User: The target is a ubiquitin Mut7-C domain-containing protein from Eubacteriales, possibly just one domain of it.

Target sequence: MKCCSVRFYAELNDFFPRERRQVAFNHFFSGQPTIKDLIESLGAPHTEVDLILINGESVEFSRRVQNGDRISVYPVFETINISSIIHVRPFGSGGP

Starting binder, a 92-residue minibinder: SKIMKIQLKKYTKFLLEALLGPGKDGGMDYKELNTVVLHLWKKVNPESDDEEENEETAERLSDLIWNFAKENEDKDVDYDEGADIVIDLFFQ

This is the structural model for those sequences.
């Protein structure tokens, strides 16, 4: 039986119950799961994840989780779209 | 650029919340902060391929965020105003 520490940041917490939000929590596991599989087994879709740190280092989804790993998971942040700043209405028949 | 400034403020607000808000215990240390800041800096500045310059710039922003957070640990902080302060210093 292996153990790791996992912390999810920002809107990734929306996938978890209150006791797991905004905190590092222990997760017990066996085998050698990829970090992708572990994140999804905890309830967060991998498509919502942008950055994974294990022991302070950025890793790819294929990295195997090891006993004692400290894991931090960060979401895809919305980028600011120039079109959302400019309120142009192409469907208005009002014209100038 | 105004778009870059707006994006960096959004990231800075998030980082201040991570450093000062609920669950700050067991959270981000400086090394993790700097790693995250470097990642986010590269996202808003994708045309820069000078790694040394990217690392230096990210470290400067990380220092500003970290120092602001440490000076305000015991205070009730408006993260939006805090982010404005940090970003104004970064772009001075």
């Amino acid at each position: 039986m292996k153990c790791c520490s996992v912390r999810f940041y920002a809107e990734l917490n929306d996938f978890f119950p209150r006791e797991r939000r905004q905190v590092a929590f222990n997760h017990f596991f066996s085998g050698q799961p990829t970090i992708k599989d572990l994140i999804e087994s905890l309830g967060a879709p991998h498509t919502e994840v942008d950055l994974i740190l294990i022991n302070g280092e950025s890793v790819e989804f294929s990295r195997r989780v090891q006993n004692g790993d400290r894991i931090s998971v960060y979401p895809v942040f919305e980028t600011i779209n120039i079109s959302s700043i400019i309120h142009v209405r192409p469907f208005g028949s009002g014209g100038p | 650029s105004k778009i870059m400034k707006i994006q960096l403020k959004k990231y800075t607000k998030f980082l201040l919340e991570a450093l000062l808000g609920p669950g700050k215990d067991g959270g981000m240390d400086y090394k993790e902060l700097n790693t995250v800041v470097l990642h986010l800096w590269k996202k808003v500045n994708p045309e820069s391929d000078d790694e040394e310059e990217n690392e230096e710039t990210a470290e400067r922003l990380s220092d500003l965020i970290w120092n602001f957070a440490k000076e305000n640990e015991d205070k009730d902080v408006d993260y939006d105003e805090g982010a404005d302060i940090v970003i104004d210093l970064f772009f001075q």

What is the site like?

Advisor: The target offers strands bearing Arg7, Tyr9, Asp50, Leu51, Leu53, Arg70, Ser72 and Tyr74, plus a loop running through Phe77, Ile80 and Ile82. The binder meets them with its first two helices and their connecting loop. Every structure and binding effect here is computed, not measured.

User: The first trial swaps binder isoleucine 3 to leucine, isoleucine 6 to leucine, glutamine 7 to alanine and lysine 10 to methionine. Ile3 rests on target Ile82, Ile6 and Gln7 graze target Ile80, and Lys10 hydrogen-bonds to the target's Glu78 backbone. Does affinity go up or down?

Advisor: Down, by prediction. The binder shifts, and of these positions only Leu6 still brushes the target. Methionine cannot replace lysine's hydrogen bond, though no single swap can be blamed.

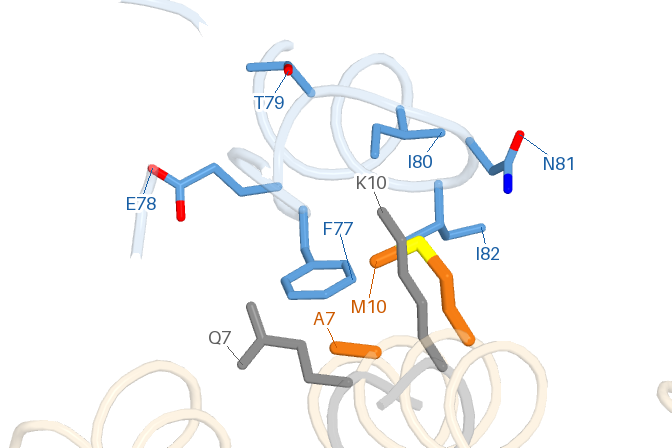
Lysine 10 to methionine and glutamine 7 to alanine near target Glu78 to Ile82, with old side chains gray, new ones orange and the target blue. Only one of the repeated predictions is pictured each time, with dashes for its possible hydrogen bonds; a bond that most other predictions lack is treated as absent in the text.

User: Would swapping binder lysine 2 to leucine, with no steady contact there, hurt sticking?

Advisor: No, likely no real effect. Leu2 is also out of contact. Binder Lys10 loses its hydrogen bond, which suggests that bond alone is not decisive. The starting design remains the current lead.

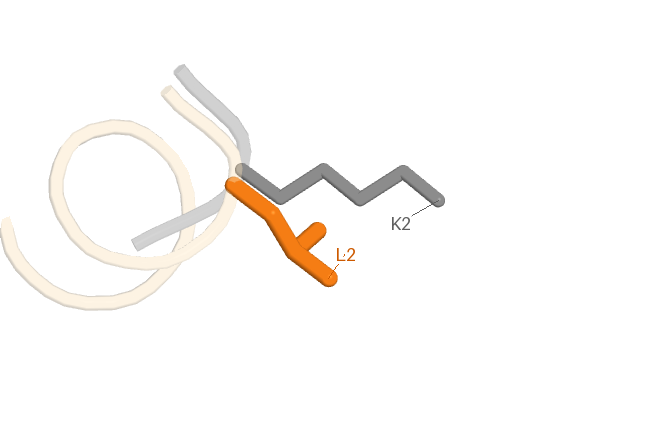
Lysine 2 to leucine, with no target residue close enough to draw.

User: Next come binder isoleucine 6 to leucine, glutamine 7 to glutamate, glycine 27 to alanine and asparagine 67 to lysine. Ile6 and Gln7 skim the target's Ile80 loop, Gly27 skims its strands, and Asn67 makes no contact. Do these cost us binding?

Advisor: No, predicted binding gains, and this becomes the current lead. Glu7 lies against target Thr79 and Ile80, while binder Met28 gains packing and a backbone hydrogen bond with target Tyr9. Both patches may contribute, but the swaps share the credit.

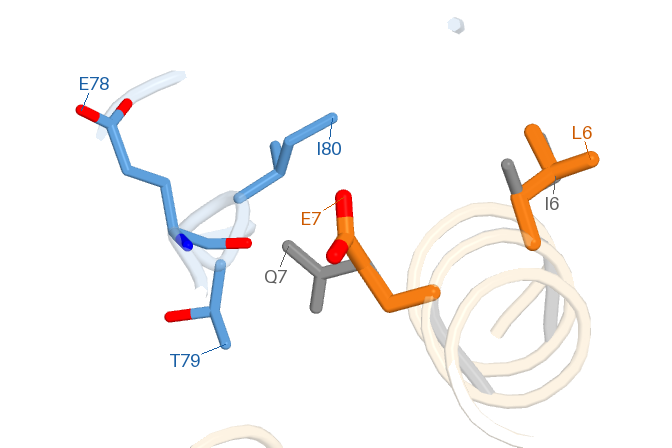
Glutamine 7 to glutamate and isoleucine 6 to leucine beside target Glu78, Thr79 and Ile80.

User: What about binder phenylalanine 14 to histidine, glycine 26 to phenylalanine, lysine 31 to alanine and threonine 35 to asparagine? On the target, Phe14 nestles among Tyr9, Ala10, Tyr74 and Phe77, Gly26 grazes Arg7 and Tyr9, Lys31 pairs with Glu57, and Thr35 meets Leu53. Up or down?

Advisor: Far down, in the prediction. No reliable binding arrangement emerges, so there are no contacts to identify a culprit.

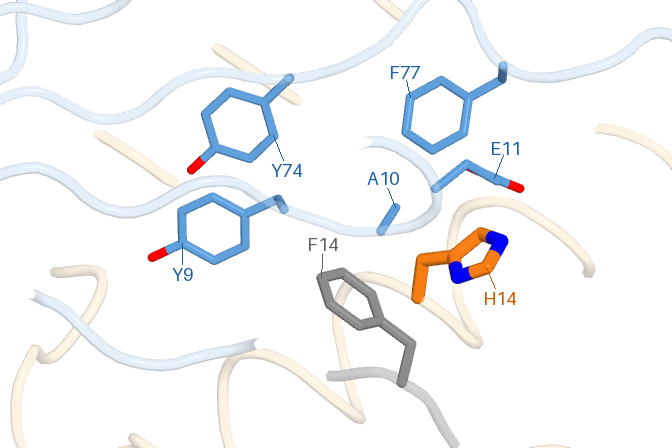
Phenylalanine 14 to histidine among target Tyr9, Ala10, Tyr74 and Phe77.

User: Would binder threonine 12 to valine and aspartate 25 to glutamate hurt? Thr12 is off the interface, and Asp25 just reaches target Arg7.

Advisor: No, they should help, according to the prediction, and both join the current lead. Contacts are essentially unchanged and don't explain the gain.

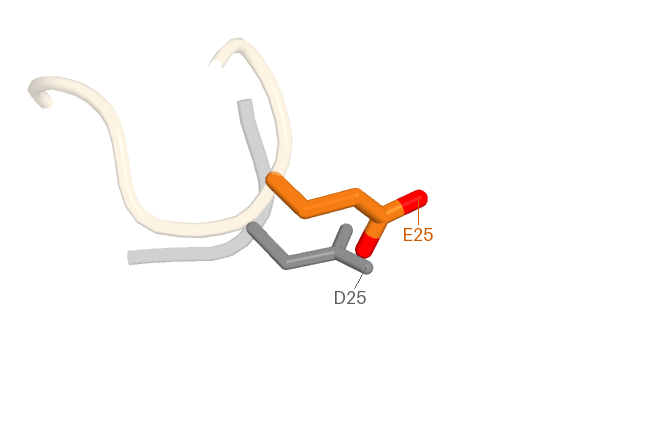
Aspartate 25 to glutamate, with no target residue near enough to show.

User: Binder Ile3 now brushes target Ile80, Ile82 and Ile85, and binder Glu25 brushes target Arg7. Do isoleucine 3 to threonine and glutamate 25 to phenylalanine cost anything?

Advisor: Yes, much predicted binding is lost. Thr3 loses contact, perhaps being too small and polar for those isoleucines. Phe25's backbone bonds to target Arg7, but binder Met28 loses its bond to target Tyr9, and binder Val36 leaves target Leu51.

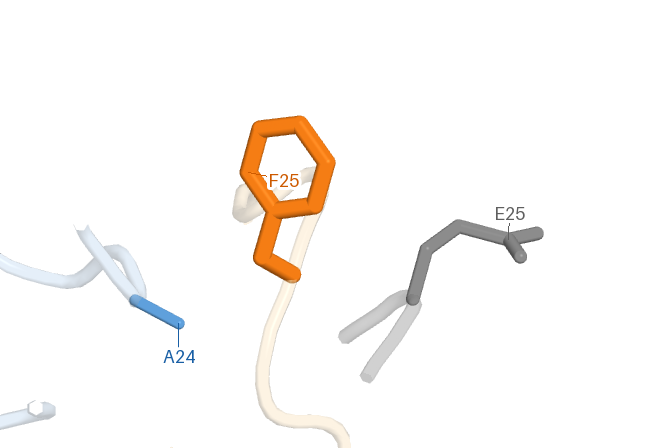
Glutamate 25 to phenylalanine near target Ala24.

User: Binder Glu7 packs against target Thr79 and Ile80 and bonds to the latter's backbone. Which way does glutamate 7 to glutamine push affinity?

Advisor: Neither direction, the prediction suggests. Gln7 keeps those contacts and adds a bond to the target's Glu78 backbone, so negative charge seems unnecessary here. The current lead keeps glutamate.

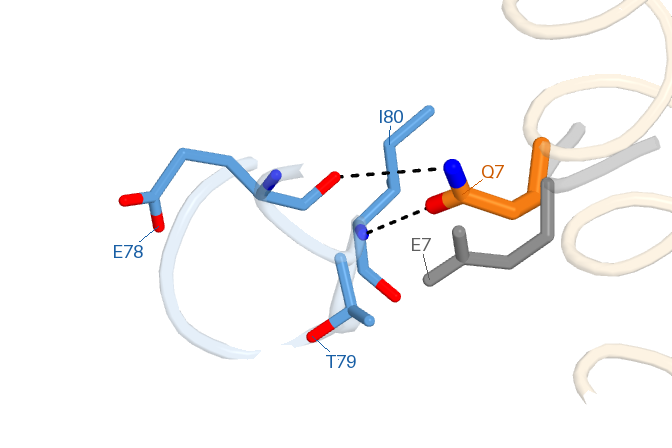
Glutamate 7 to glutamine beside target Glu78, Thr79 and Ile80.

User: Would proline 22 to asparagine hurt? That binder loop residue only grazes target Arg7 and Gln22.

Advisor: Yes, it's predicted to hurt badly. Asn22 grazes the same residues, but binder Met28 loses its backbone bond to target Tyr9, while binder Glu25 gains one to target Arg7. Proline's rigid ring probably holds the loop in a useful shape.

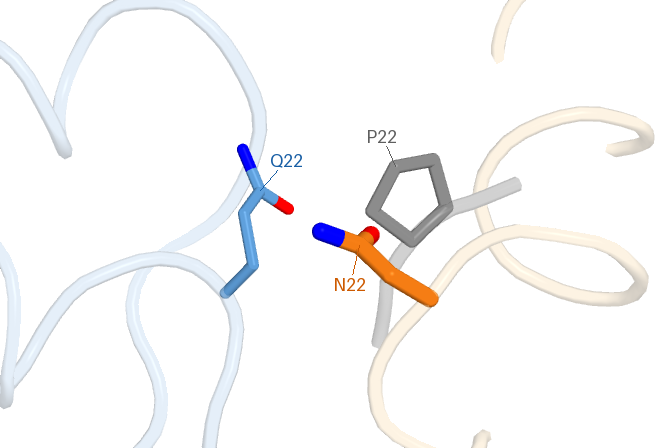
Proline 22 to asparagine near target Gln22.

User: Consider binder isoleucine 3 to valine, lysine 10 to leucine, threonine 35 to leucine and histidine 39 to methionine. On the target, Ile3 brushes the loop isoleucines, Lys10 bonds to Glu78, Thr35 meets Leu53, and His39 bonds to Asp50 and touches Leu51. Any cost?

Advisor: Yes, a large predicted loss. Leu10, Leu35 and Met39 all pack against the target, but the hydrogen bonds from positions 10 and 39 vanish, as do binder Glu32's to target Ser72 and Tyr74. Greasy contact apparently cannot replace this polar network.

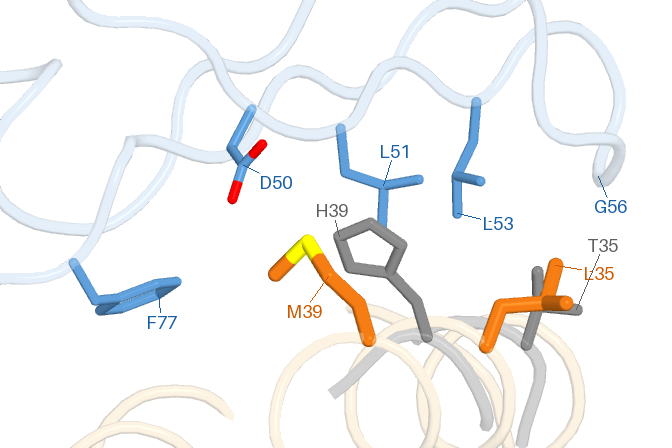
Histidine 39 to methionine and threonine 35 to leucine near target Asp50, Leu51 and Leu53.

User: Binder Tyr11 leans on target Phe77, and binder Lys43 forms a salt bridge with target Asp50. Do tyrosine 11 to histidine and lysine 43 to glutamine move affinity up or down?

Advisor: Down, as modelled. His11 still meets Phe77, and Gln43 hydrogen-bonds to Asp50. Losing the charge pair is a plausible cause, though the smaller ring may matter too.

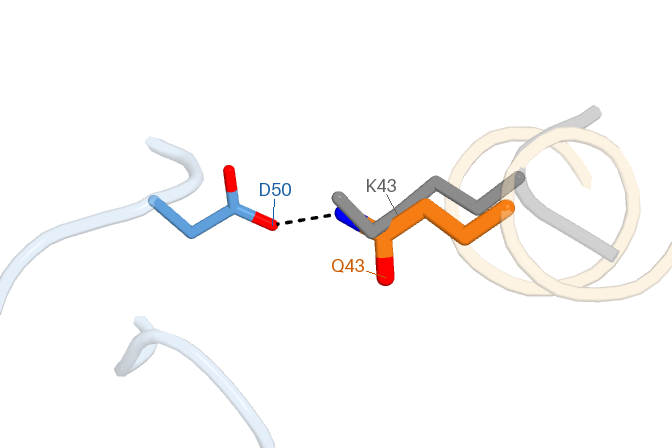
Lysine 43 to glutamine beside target Asp50.

User: Would binder leucine 40 to tyrosine hurt? Leu40 has no steady target contact in the current lead.

Advisor: No, it's expected to help, and it enters the current lead. Tyr40 lightly touches target Asp50, Tyr74 and Phe77, and binder Lys10 now packs against that phenylalanine. The larger ring may fill out the interface, with its hydroxyl suiting the polar edge.

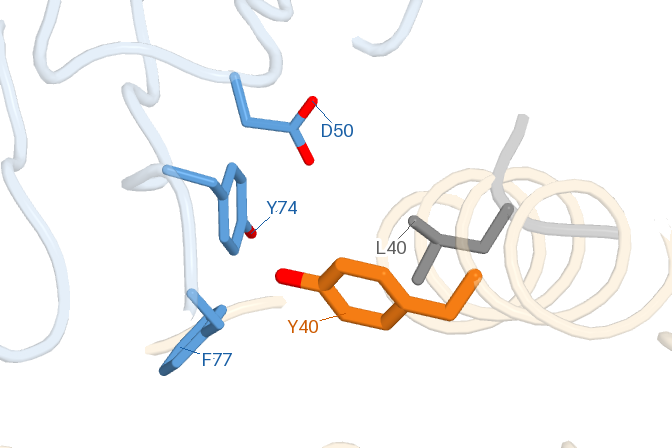
Leucine 40 to tyrosine near target Asp50, Tyr74 and Phe77.

User: Does binder phenylalanine 14 to histidine, alone, cost anything? Phe14 still sits among target Tyr9, Ala10, Tyr74 and Phe77.

Advisor: No cost; predicted binding holds. His14 keeps all but the Tyr9 contact, so another flat ring seems acceptable. This swap alone probably doesn't explain the earlier collapse. The current lead retains phenylalanine.

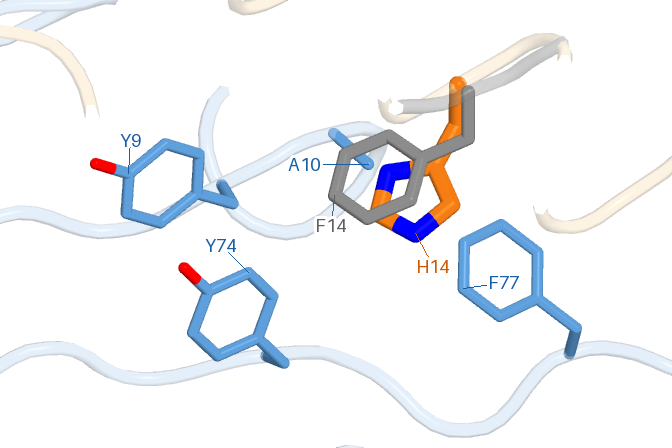
Phenylalanine 14 to histidine beside target Tyr9, Ala10, Tyr74 and Phe77.

User: Binder Lys43 still pairs with target Asp50. Which way does lysine 43 to aspartate push affinity?

Advisor: Down, computationally. Asp43 puts a negative charge beside another, and the likely repulsion seems to outweigh binder Tyr40's new contacts with target Pro75 and Phe77.

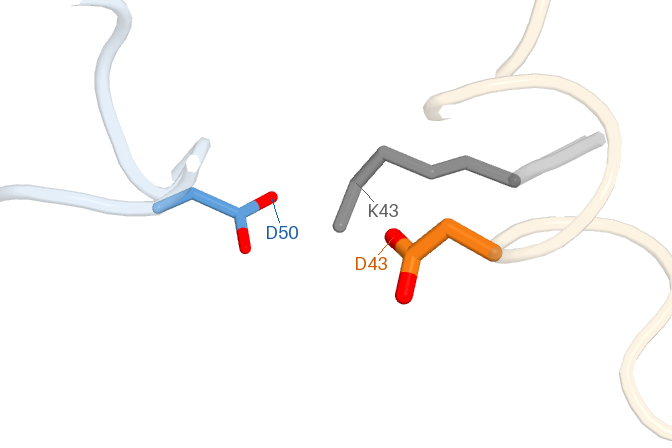
Lysine 43 to aspartate beside target Asp50.

User: Would binder alanine 27 to valine and tyrosine 40 to phenylalanine hurt? On the target, Ala27 skims Arg7 and Tyr9, and Tyr40 skims Asp50, Tyr74 and Phe77.

Advisor: Yes, they're predicted to hurt. Val27 reaches target Arg7 and Arg70, and Phe40 packs against target Phe77, but binder Met28's backbone bond goes. Either a displaced loop or the missing hydroxyl could be responsible.

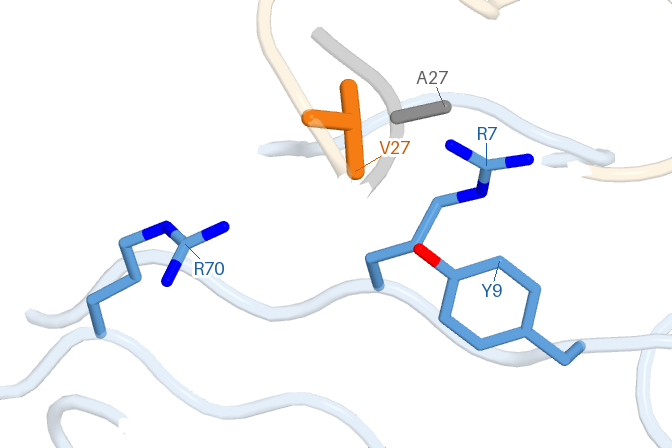
Alanine 27 to valine near target Arg7, Tyr9 and Arg70.

User: Take binder glutamate 7 to arginine, tyrosine 11 to methionine, tyrosine 40 to alanine and glutamate 47 to aspartate. Glu7 holds target Thr79 and Ile80, both tyrosines touch target Phe77, and Glu47 makes no contact. Do we lose anything?

Advisor: Yes, predicted binding drops. Arg7 retains only packing on target Ile80. Met11 and Ala40 still meet target Phe77, but binder Phe14 slips off it and target Tyr9. Removing both rings may loosen the aromatic cluster.

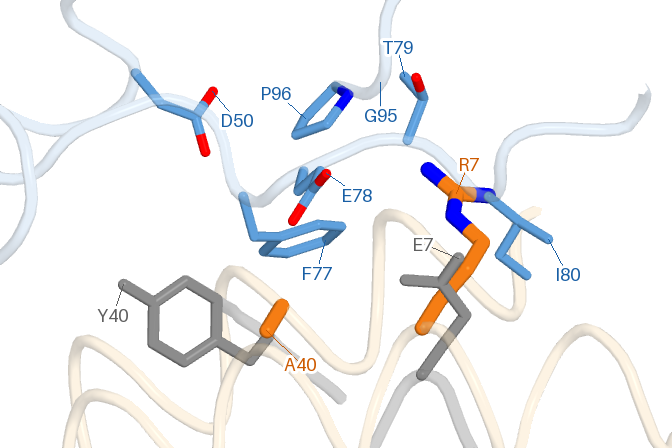
Glutamate 7 to arginine and tyrosine 40 to alanine near target Asp50 and Phe77 to Ile80.

User: Now binder isoleucine 3 to tyrosine, glutamate 7 to isoleucine, threonine 35 to serine and glutamate 73 to lysine. Ile3 and Glu7 grip the target's Ile80 loop, Thr35 meets target Leu53, and Glu73 is out of contact. Up or down?

Advisor: Sharply down, by prediction. The binder moves, and Tyr3 and Ile7 both lose the target. Ser35 bonds to the backbone of target Gly56, but that seems poor compensation for releasing the loop.

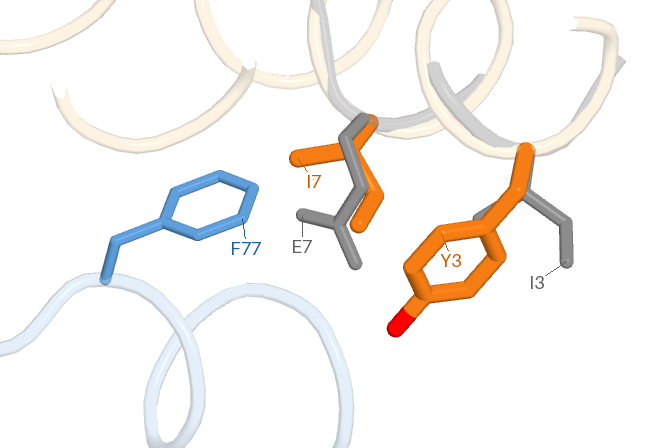
Glutamate 7 to isoleucine and isoleucine 3 to tyrosine, with target Phe77.

User: Would binder tyrosine 11 to phenylalanine and tyrosine 40 to arginine hurt? Both tyrosines touch target Phe77, the second only lightly.

Advisor: Yes, weaker binding is expected. Phe11 keeps its contact and Arg40 just reaches Phe77, but binder Lys10 leaves that ring and binder Glu7 lets go of target Ile80. One or both tyrosines may help seat the first helix.

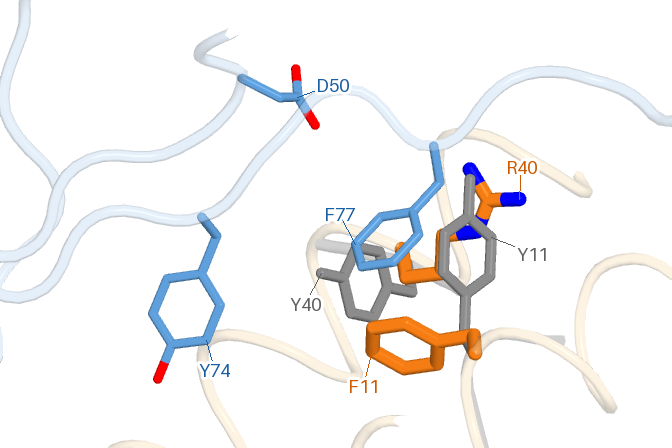
Tyrosine 40 to arginine and tyrosine 11 to phenylalanine near target Asp50, Tyr74 and Phe77.

User: Do binder glutamate 25 to tryptophan and alanine 27 to tryptophan cost anything? Both old residues graze target Arg7, and Ala27 also grazes target Tyr9.

Advisor: Yes, modelled binding falls. Trp25 finds no steady partner. Trp27 reaches target Arg7, Ala24, Arg70 and Ser72, yet binder Met28 again loses its backbone bond, suggesting that bulk displaces the loop.

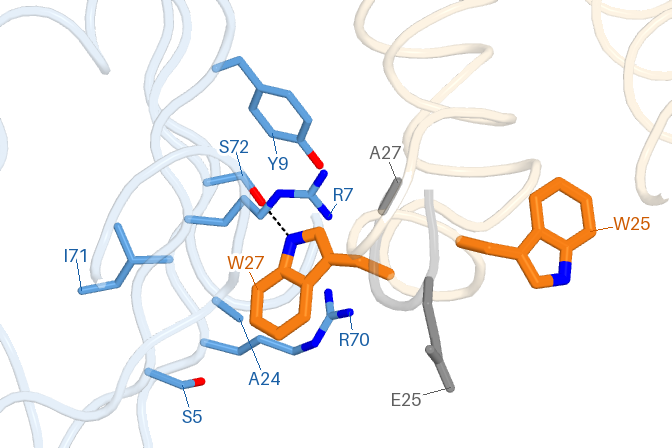
Alanine 27 to tryptophan and glutamate 25 to tryptophan near target Arg7, Tyr9, Arg70 and Ser72.

User: Which design comes out best?

Advisor: The one completed by leucine 40 to tyrosine, which also carries Leu6, Glu7, Val12, Glu25, Ala27 and Lys67. It is predicted to bind far better than the start, with a confidently modelled interface.

Final sequence: SKIMKLELKKYVKFLLEALLGPGKEGAMDYKELNTVVLHYWKKVNPESDDEEENEETAERLSDLIWKFAKENEDKDVDYDEGADIVIDLFFQ

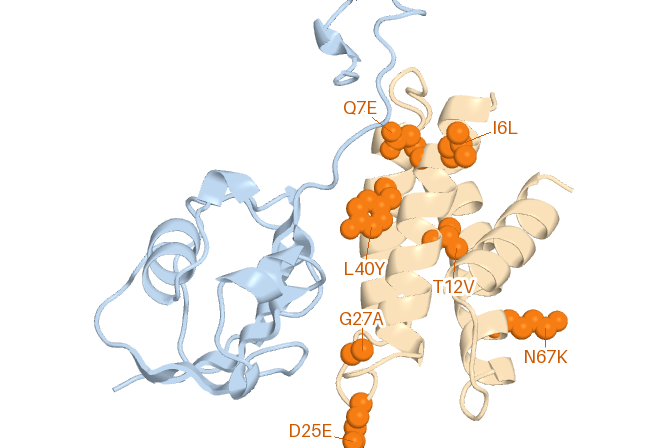
The final complex, with the target pale blue, the binder pale orange and side chains that differ from the start as orange spheres.

User: So what does this target want?

Advisor: The predictions favor rings at binder positions 11, 14 and 40 around target Phe77, with tyrosine preferred over leucine at 40. Along the target's Ile80 loop, they favor Ile3 and Lys10, though neither is varied alone, and glutamate or glutamine at binder position 7.

On the second helix, they favor keeping Thr35 and Val36 against target Leu53 and Leu51, Glu32 facing target Arg70, Ser72 and Tyr74, and His39 and a positive Lys43 facing target Asp50. In the binder's loop, they favor Pro22 and a small residue at 27, which seem to preserve Met28's backbone bond to target Tyr9.

They disfavor negative charge at binder position 43, added bulk in that loop, and trading polar contacts wholesale for greasy ones.